# Designing a helical minibinder for CtsR

The target is a CtsR family transcriptional regulator from Eubacteriales, a family known for repressing bacterial heat-shock genes. The site of interest is a largely helical surface near its C-terminus, mixing nonpolar and charged side chains.

The target sequence: MKLSDLIAQFITDQLTGQDAVELQRSQLASRFGCAPSQINYVIETRFSPARGFSVESRRGGGGYIRIVRVPMGPSALLQHTVAALGEQVDQSGAQLLLYDLHKAGILGDECFCALKACLGDQALSAVPQPLRPRLRAEMLGAALAALAAEQ

The starting binder, 67 residues long: MNKFSSRSRAILIILILMEVLARFIADYIADNDDGSDGSSLEIKLKAIRKMIKSFIKVIKKKDDDDD

Computed backbone of the complex, before any changes:
Amino acid sequence: MKLSDLIAQFITDQLTGQDAVELQRSQLASRFGCAPSQINYVIETRFSPARGFSVESRRGGGGYIRIVRVPMGPSALLQHTVAALGEQVDQSGAQLLLYDLHKAGILGDECFCALKACLGDQALSAVPQPLRPRLRAEMLGAALAALAAEQ
Amino acid sequence: MNKFSSRSRAILIILILMEVLARFIADYIADNDDGSDGSSLEIKLKAIRKMIKSFIKVIKKKDDDDD
Repeated sequence: MKLSDLIAQFITDQLTGQDAVELQRSQLASRFGCAPSQINYVIETRFSPARGFSVESRRGGGGYIRIVRVPMGPSALLQHTVAALGEQVDQSGAQLLLYDLHKAGILGDECFCALKACLGDQALSAVPQPLRPRLRAEMLGAALAALAAEQ
Repeated sequence: MNKFSSRSRAILIILILMEVLARFIADYIADNDDGSDGSSLEIKLKAIRKMIKSFIKVIKKKDDDDD
């Protein structure tokens, strides 16, 4: 329950059902009781182009920001996701990625459930914990690259 | 157009995960080989990996044959 998580969740909720949201940096800072620089940090790290967002900022006009969900075809989104996937991913990161792809309609119910189960810590219980993030990233990357090639 | 059947897609994903797992285990054994049983298991895992890759090609070819 970090402040940055609350800010990111609020912005995500505003994007639910919409392709774009306009927010004032000062209004967000006031709402969450934080410096505008922390709002900028959250946006740069959680709503980056690598995560399928475009951020427009107007500094001279009062500090508003516009976050736009970038429309991509399924293959382009999958390829972008694979390229942005790091060399390691924890269970929470993998689940969020899978959830986003499922919500976007890229993963059907069966593929989503299978990947979520296979990449979880319980399924990997025989693998030493230090090795799990790398293995998870390799498995996820290979699966998503194969799905992207179908498109 | 650019679609696998839901069943073929799920099977393909599972086979890819199995192939990656087999490679990872083989690499781990090779890194920790004491010069005997580890090498034999590594060879077996590499053979299993090749077999899985072959099966993946069959599934992809089958989906490509759909007109």

All structures and binding outcomes here are computed, not measured. Each variant is built on the template, the best design so far, and compared with it. Residues numbered above 100 belong to the target, and all others to the binder. The first template has no reliably predicted position on the target.

## The two binder helices

How would V20A/Y28F change the interaction with the target? It is predicted to weaken it. Both edits trim helix 1, removing two methyl groups at position 20 and a hydroxyl at 28. Neither design docks convincingly, so contacts cannot explain the drop, and the template stays.

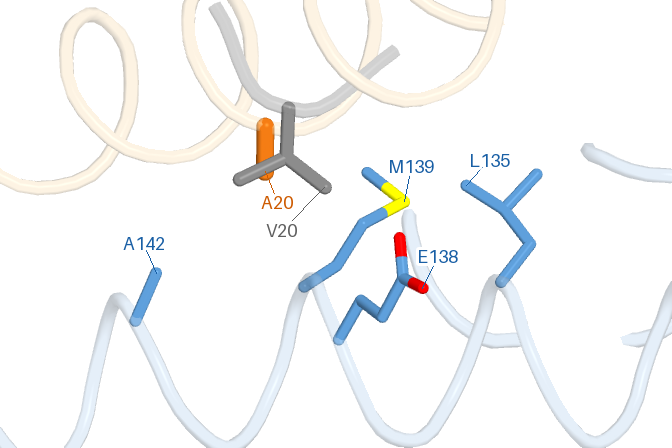
V20A near target Leu135, Glu138, Met139 and Ala142, with the old side chain in gray, the new one in orange and target residues in blue. These views use one predicted model apiece and draw its polar contacts as dashes; some don't hold up in repeat predictions, and the text doesn't count them.

How does S54A/V58A alter the interaction? In the model it is greatly enhanced. The binder now has a defined position, with Ala54 of helix 2 against the target's Ala117 and Ala58 against its Cys113. Alanine is small and favors helices, so the pair plausibly lets the two surfaces lie close. Both edits enter the template.

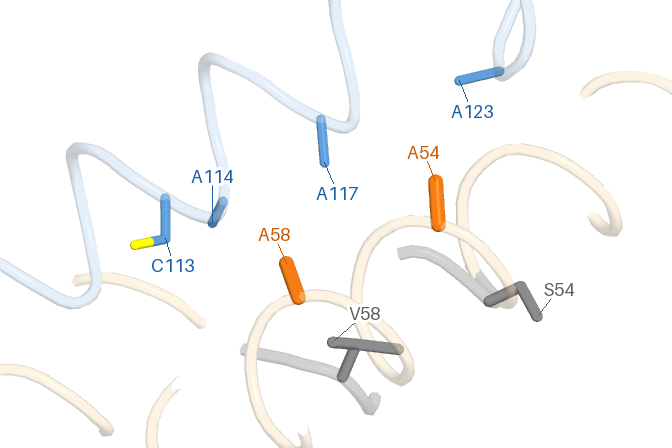
V58A and S54A by target Cys113, Ala114, Ala117 and Ala123, with the old binder laid onto the new pose.

What does M1L/F55L do to affinity? It probably lowers it, going by the prediction. Loop residue 1 has no lasting contact either way, while Leu55 meets Cys118 where Phe55 meets Ala114. Binder Ile13 trades Cys111 for Ala143 and Ile14 gains Ala114, but Arg9 leaves Cys111 and Lys46 leaves Ala126. Losing the ring may reseat the binder less favorably.

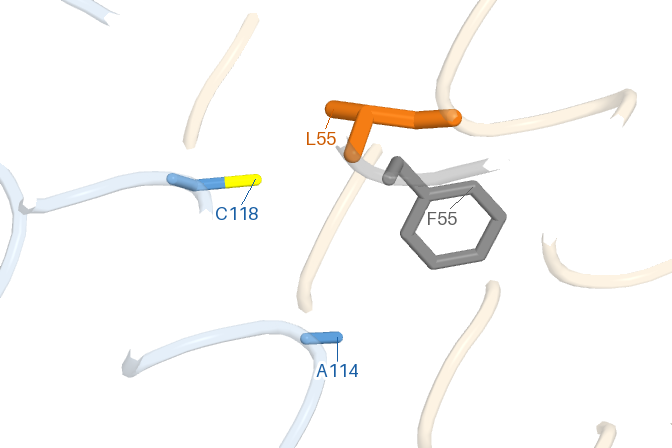
F55L beside target Ala114 and Cys118.

Would ordering F24P/F55P give a better binder? No, a far worse one is predicted. In the template, Phe24 covers the target's Leu131, Arg134, Leu135 and Glu138, and Phe55 rests on Ala114. The variant has no dependable placement, probably because proline both removes these rings and disrupts each helix's backbone hydrogen bonds.

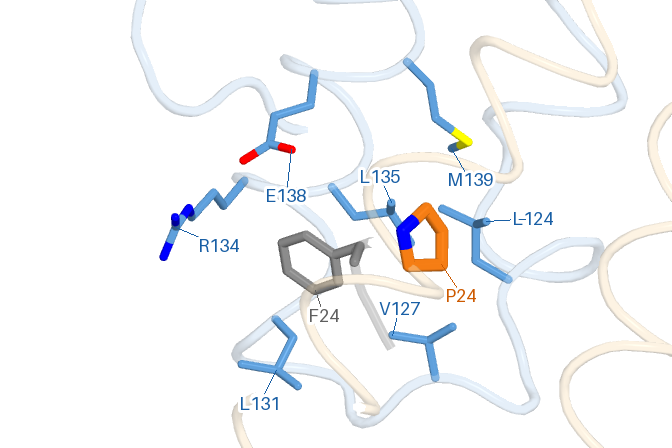
F24P near target Leu131, Arg134, Leu135 and Glu138, with the variant laid onto the earlier design's pose.

## Helix 1 and the target's nonpolar surface

What is I13L/I14F likely to do to binding? The prediction is that it enhances it. Leu13 keeps isoleucine's contacts with Cys111 and Leu115 and also reaches Ala143 and Leu147. Phe14 settles against Cys118, which Ile14 only grazes, and binder Phe55 joins it there. The pair appears to fill this nonpolar surface better, and both edits are carried forward.

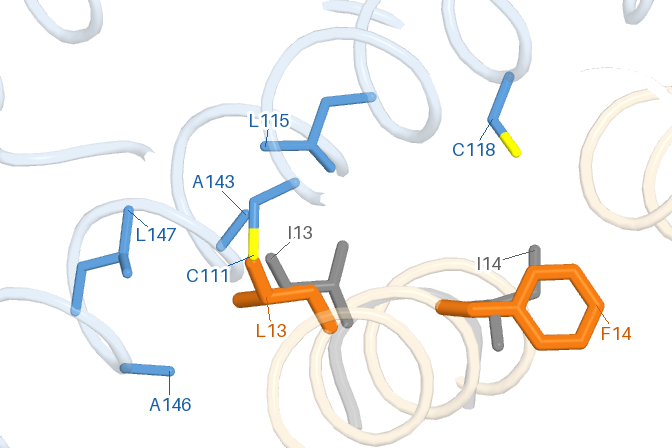
I13L and I14F among target Cys111, Leu115, Cys118, Ala143 and Leu147.

How, does L13M/F55R change binding? It severely erodes predicted binding. Met13 keeps Ala143 and Leu147 but lets go of Cys111 and Leu115. Arg55 loses the ring's hold on Ala114 and Cys118, a patch probably ill suited to a charge. Binder Arg7 also loses its packing and salt bridge with Glu110, and Ala10 leaves Cys111.

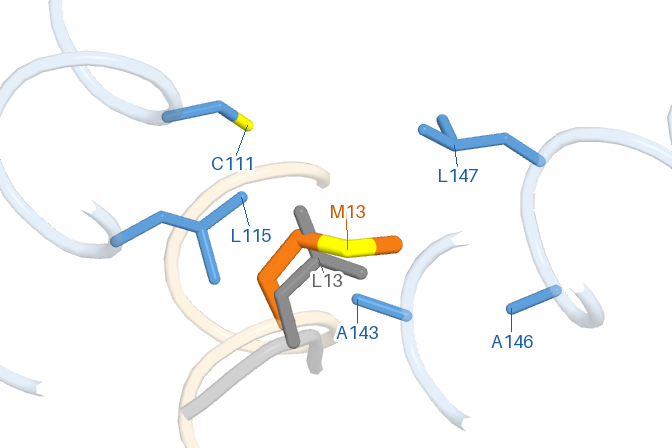
L13M among target Cys111, Leu115, Ala143 and Leu147.

How would L13M/F24L/I43L/F55E change the interaction? It is expected to weaken it greatly, and the binder no longer docks reliably. Ile43 of helix 2 only brushes Ala126 in the template, whereas Leu13, Phe24 and Phe55 are well engaged. Removing both rings and putting an acid by Ala114 and Cys118 are plausible causes, though none is isolated.

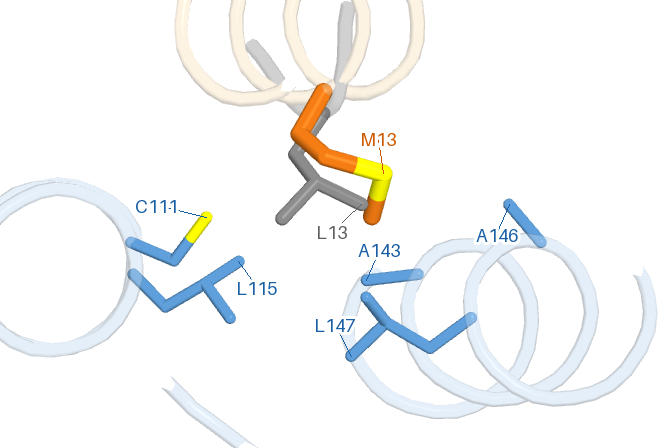
L13M, in this variant, by target Cys111, Leu115, Ala143 and Leu147.

How does K3N/L17I alter the interaction? It leaves the modelled interaction essentially unaltered, so the template stays. Asn3, in the opening loop, gives up lysine's faint contact with Glu110. Ile17 keeps Leu115 and Met139 but loses Cys118, while binder Met51 gains Ala123. Either branched nonpolar residue seems to serve at 17.

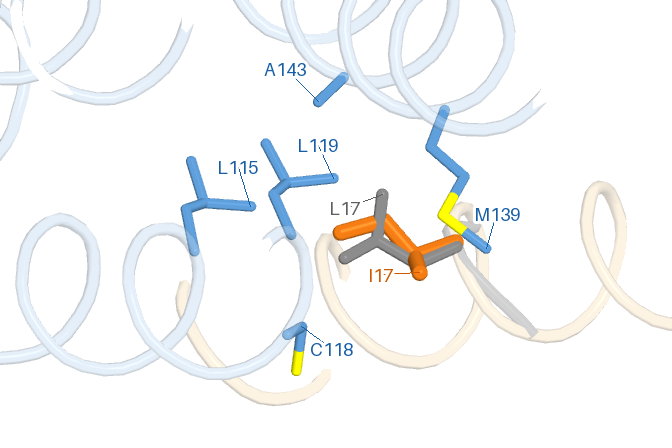
L17I near target Leu115, Cys118 and Met139.

How does L13D/V20A/A54L/K62L change affinity? It probably lowers it sharply, and the model finds no trustworthy arrangement. Asp13 brings a charge to leucine's nonpolar pocket, and Ala20 shortens the valine lying on Glu138 and Met139. On helix 2, Leu54 may crowd Ala117 and Ala123, and Leu62 cannot make lysine's salt bridge to Asp109. Any of these could contribute.

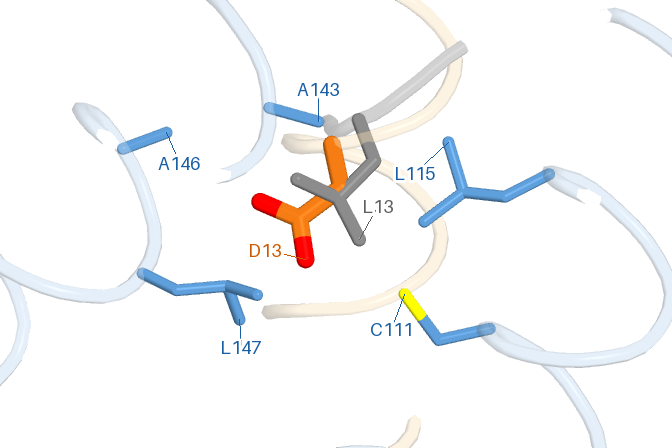
L13D among target Cys111, Leu115, Ala143 and Leu147.

## The acidic edges and their neighbors

Would ordering R9L/K62H give a better binder? No, the prediction is an equivalent one. Leu9 on helix 1 still touches Cys111 without arginine's salt bridge to Glu150. His62 still lies against Asp109 and Glu110 without lysine's bridge to Asp109, and binder Ala10 slips off Glu110. Both bridges look dispensable, perhaps because water competes for such charges.

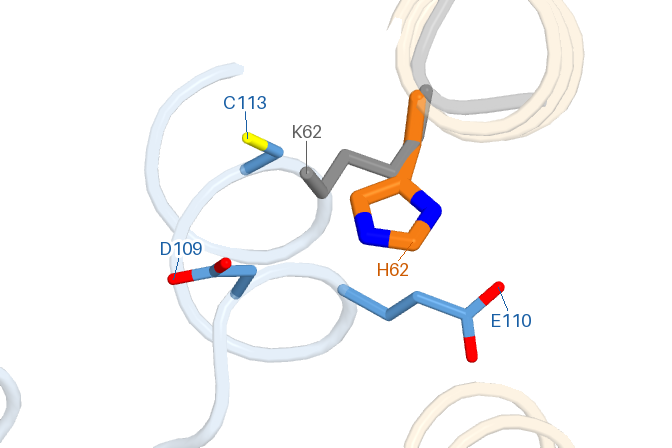
K62H beside target Asp109, Glu110 and Cys113.

What is A10E/A58Q likely to do to binding? It is predicted to diminish it drastically, leaving no credible docking. Ala10 sits against Glu110 and Cys111, and Ala58 skims Cys113, Ala114 and Ala117. Longer side chains may not fit these gaps, and the binder's new Glu10 could repel the target's Glu110.

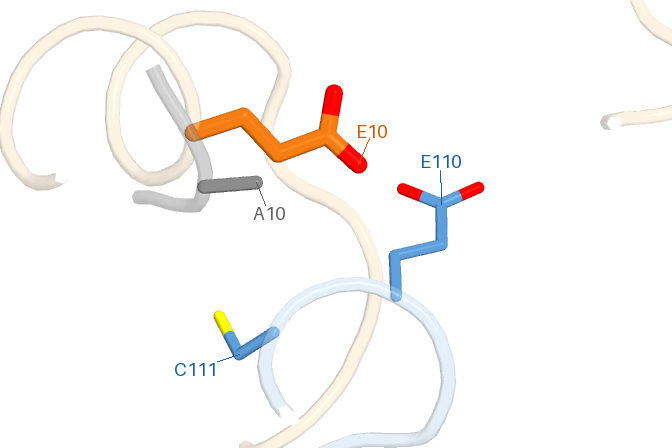
A10E beside target Glu110 and Cys111.

How does L21I/K62H change binding? It leaves computed binding about as is. Ile21 on helix 1 touches Leu135 just as leucine does. His62 again keeps contact with Asp109 and Glu110 without the salt bridge, further suggesting that this charge pair adds little.

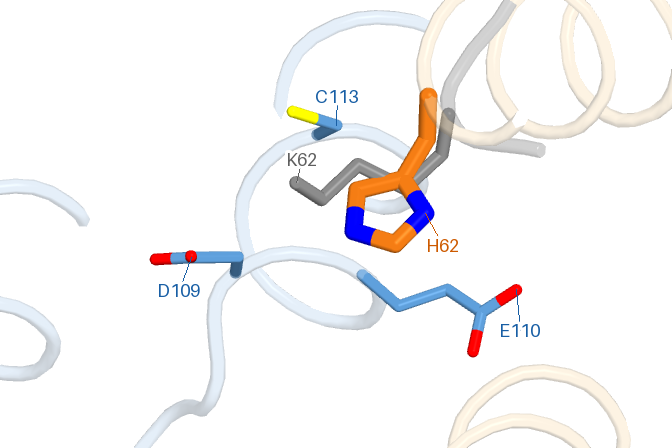
K62H, in this variant, by target Asp109, Glu110 and Cys113.

How would R9M/L12Y change the interaction? It likely wouldn't, according to the model. Met9 keeps Cys111 and swaps the Glu150 salt bridge for packing with Leu147 and Glu150. Tyr12 reaches Ala146, whereas Leu12 only grazes Glu150. Binder Leu13 loses Leu147 and Lys62 loses Glu110, so gains and losses may cancel.

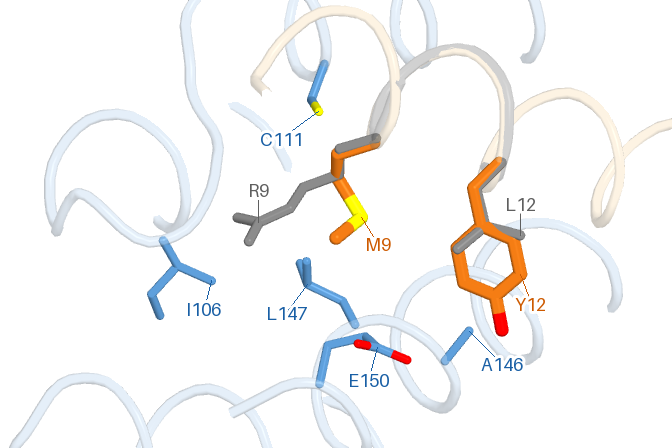
R9M and L12Y near target Cys111, Ala146, Leu147 and Glu150.

How does R9K/K50E alter the interaction? The predicted interaction is practically unaltered. Lys9 preserves arginine's Cys111 contact and Glu150 salt bridge. On helix 2, Lys50 hydrogen-bonds to Ser125 and leans on Ser125 and Ala126, while Glu50 only skims Gln122, Ala123 and Ser125. This target loop seems undemanding, and the template is unchanged.

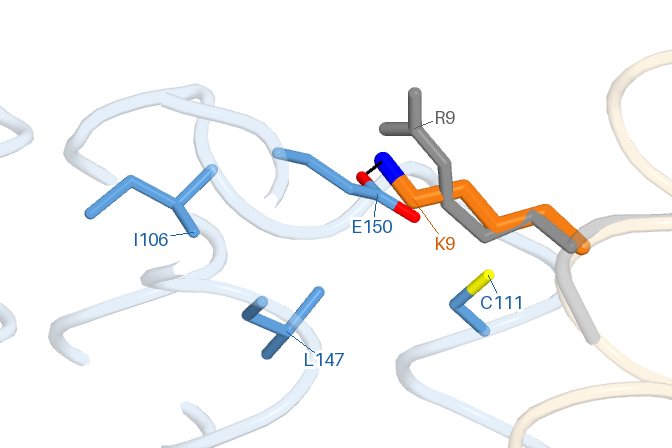
R9K near target Cys111, Leu147 and Glu150.

How does A30K/K62V change affinity? It probably raises it, the model says. Loop position 30 has no lasting target contact with either side chain. Val62 gives up Asp109 and its salt bridge, keeps Glu110 and adds Cys113. A compact nonpolar group may fit here better than lysine or histidine, although an indirect effect of Lys30 is possible. Both edits join the template.

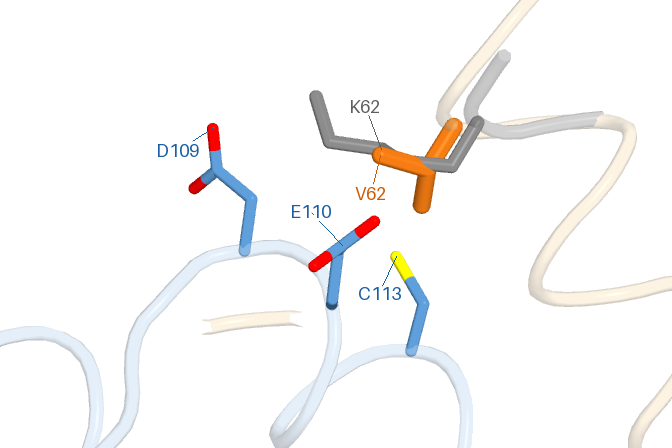
K62V beside target Asp109, Glu110 and Cys113.

Would ordering S8E/R9K/A47S/I52T give a better binder? Yes, a better one is predicted, and it becomes the template. Positions 8 and 52 make no lasting target contact, and Ser47 brushes Ala123, Ala126 and Val127 as alanine does. Lys9 now only grazes Cys111 and Glu150, without a salt bridge. Binder Ile29 replaces Tyr28 against Leu131, Lys50 gains Ala123, and Phe14 leaves Cys118. These shifts do not clearly explain the gain.

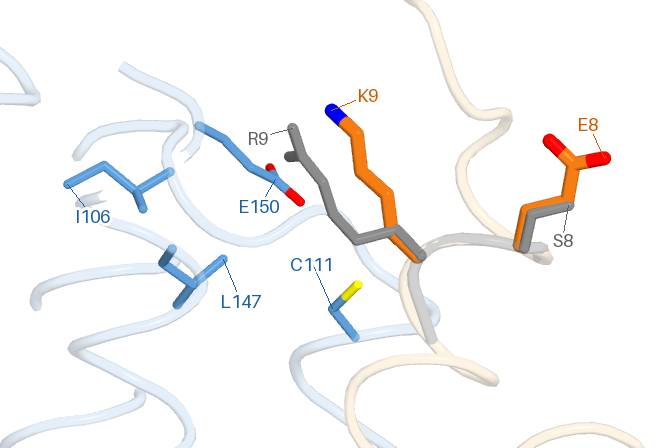
R9K and S8E near target Cys111, Leu147 and Glu150.

What is R7K/A10S/F14M/F55L likely to do to binding? It is expected to diminish it greatly, with no reliable placement left. In the template, Arg7 holds Glu110 through packing, a salt bridge and a backbone hydrogen bond. Ala10 fits against Glu110 and Cys111, Phe14 lightly touches Cys118, and Phe55 covers Ala114 and Cys118. A shorter base, an added hydroxyl and two lost rings may together loosen this region.

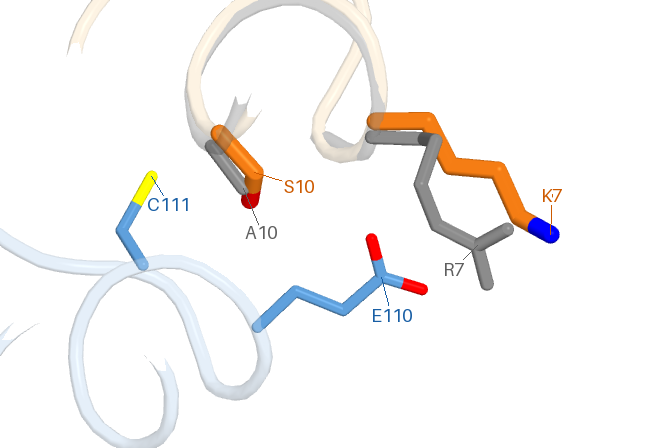
A10S and R7K beside target Glu110 and Cys111.

## The assembled interface

The best design carries S8E/R9K/I13L/I14F/A30K/A47S/I52T/S54A/V58A/K62V. It is predicted to bind far better than the start, with a confidently modelled interface.

Its sequence: MNKFSSREKAILLFLILMEVLARFIADYIKDNDDGSDGSSLEIKLKSIRKMTKAFIKAIKKVDDDDD

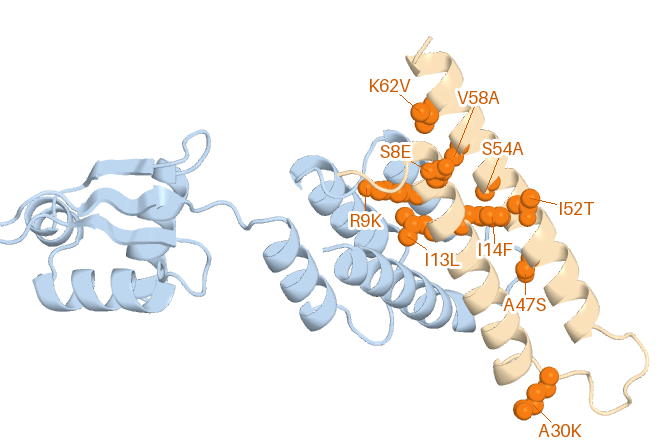
The final complex, with the target in pale blue, the binder in pale orange and side chains that differ from the start as orange spheres.

What does this target want from a binder? The predictions favor a nonpolar stripe along helix 1. Leu13 lies among the target's Cys111, Leu115, Ala143 and Leu147, Ile16 on Ala142, Val20 on Glu138 and Met139, and Phe24 across Leu131, Arg134, Leu135 and Glu138. Leucine or isoleucine serves at 17 and 21. On helix 2, they favor nonpolar Met51 and aromatic Phe55 around Cys118, with compact Val62 by Cys113. Alanine suits the close approaches at 10, 54 and 58.

Polar contacts frame this core in the model: binder Ser6 and Arg7 with Glu110, Arg23 with Glu138, and Tyr28 with Arg134. The salt bridges from positions 9 and 62 appear optional, and binder Asp63 remains close to the like-charged Glu110.

Because the edits come in groups, the cautions are inferences. The predictions argue against proline within the helices, charge at 13 or 55, bulk at the three alanines, and any tested replacement of Phe24 or Phe55.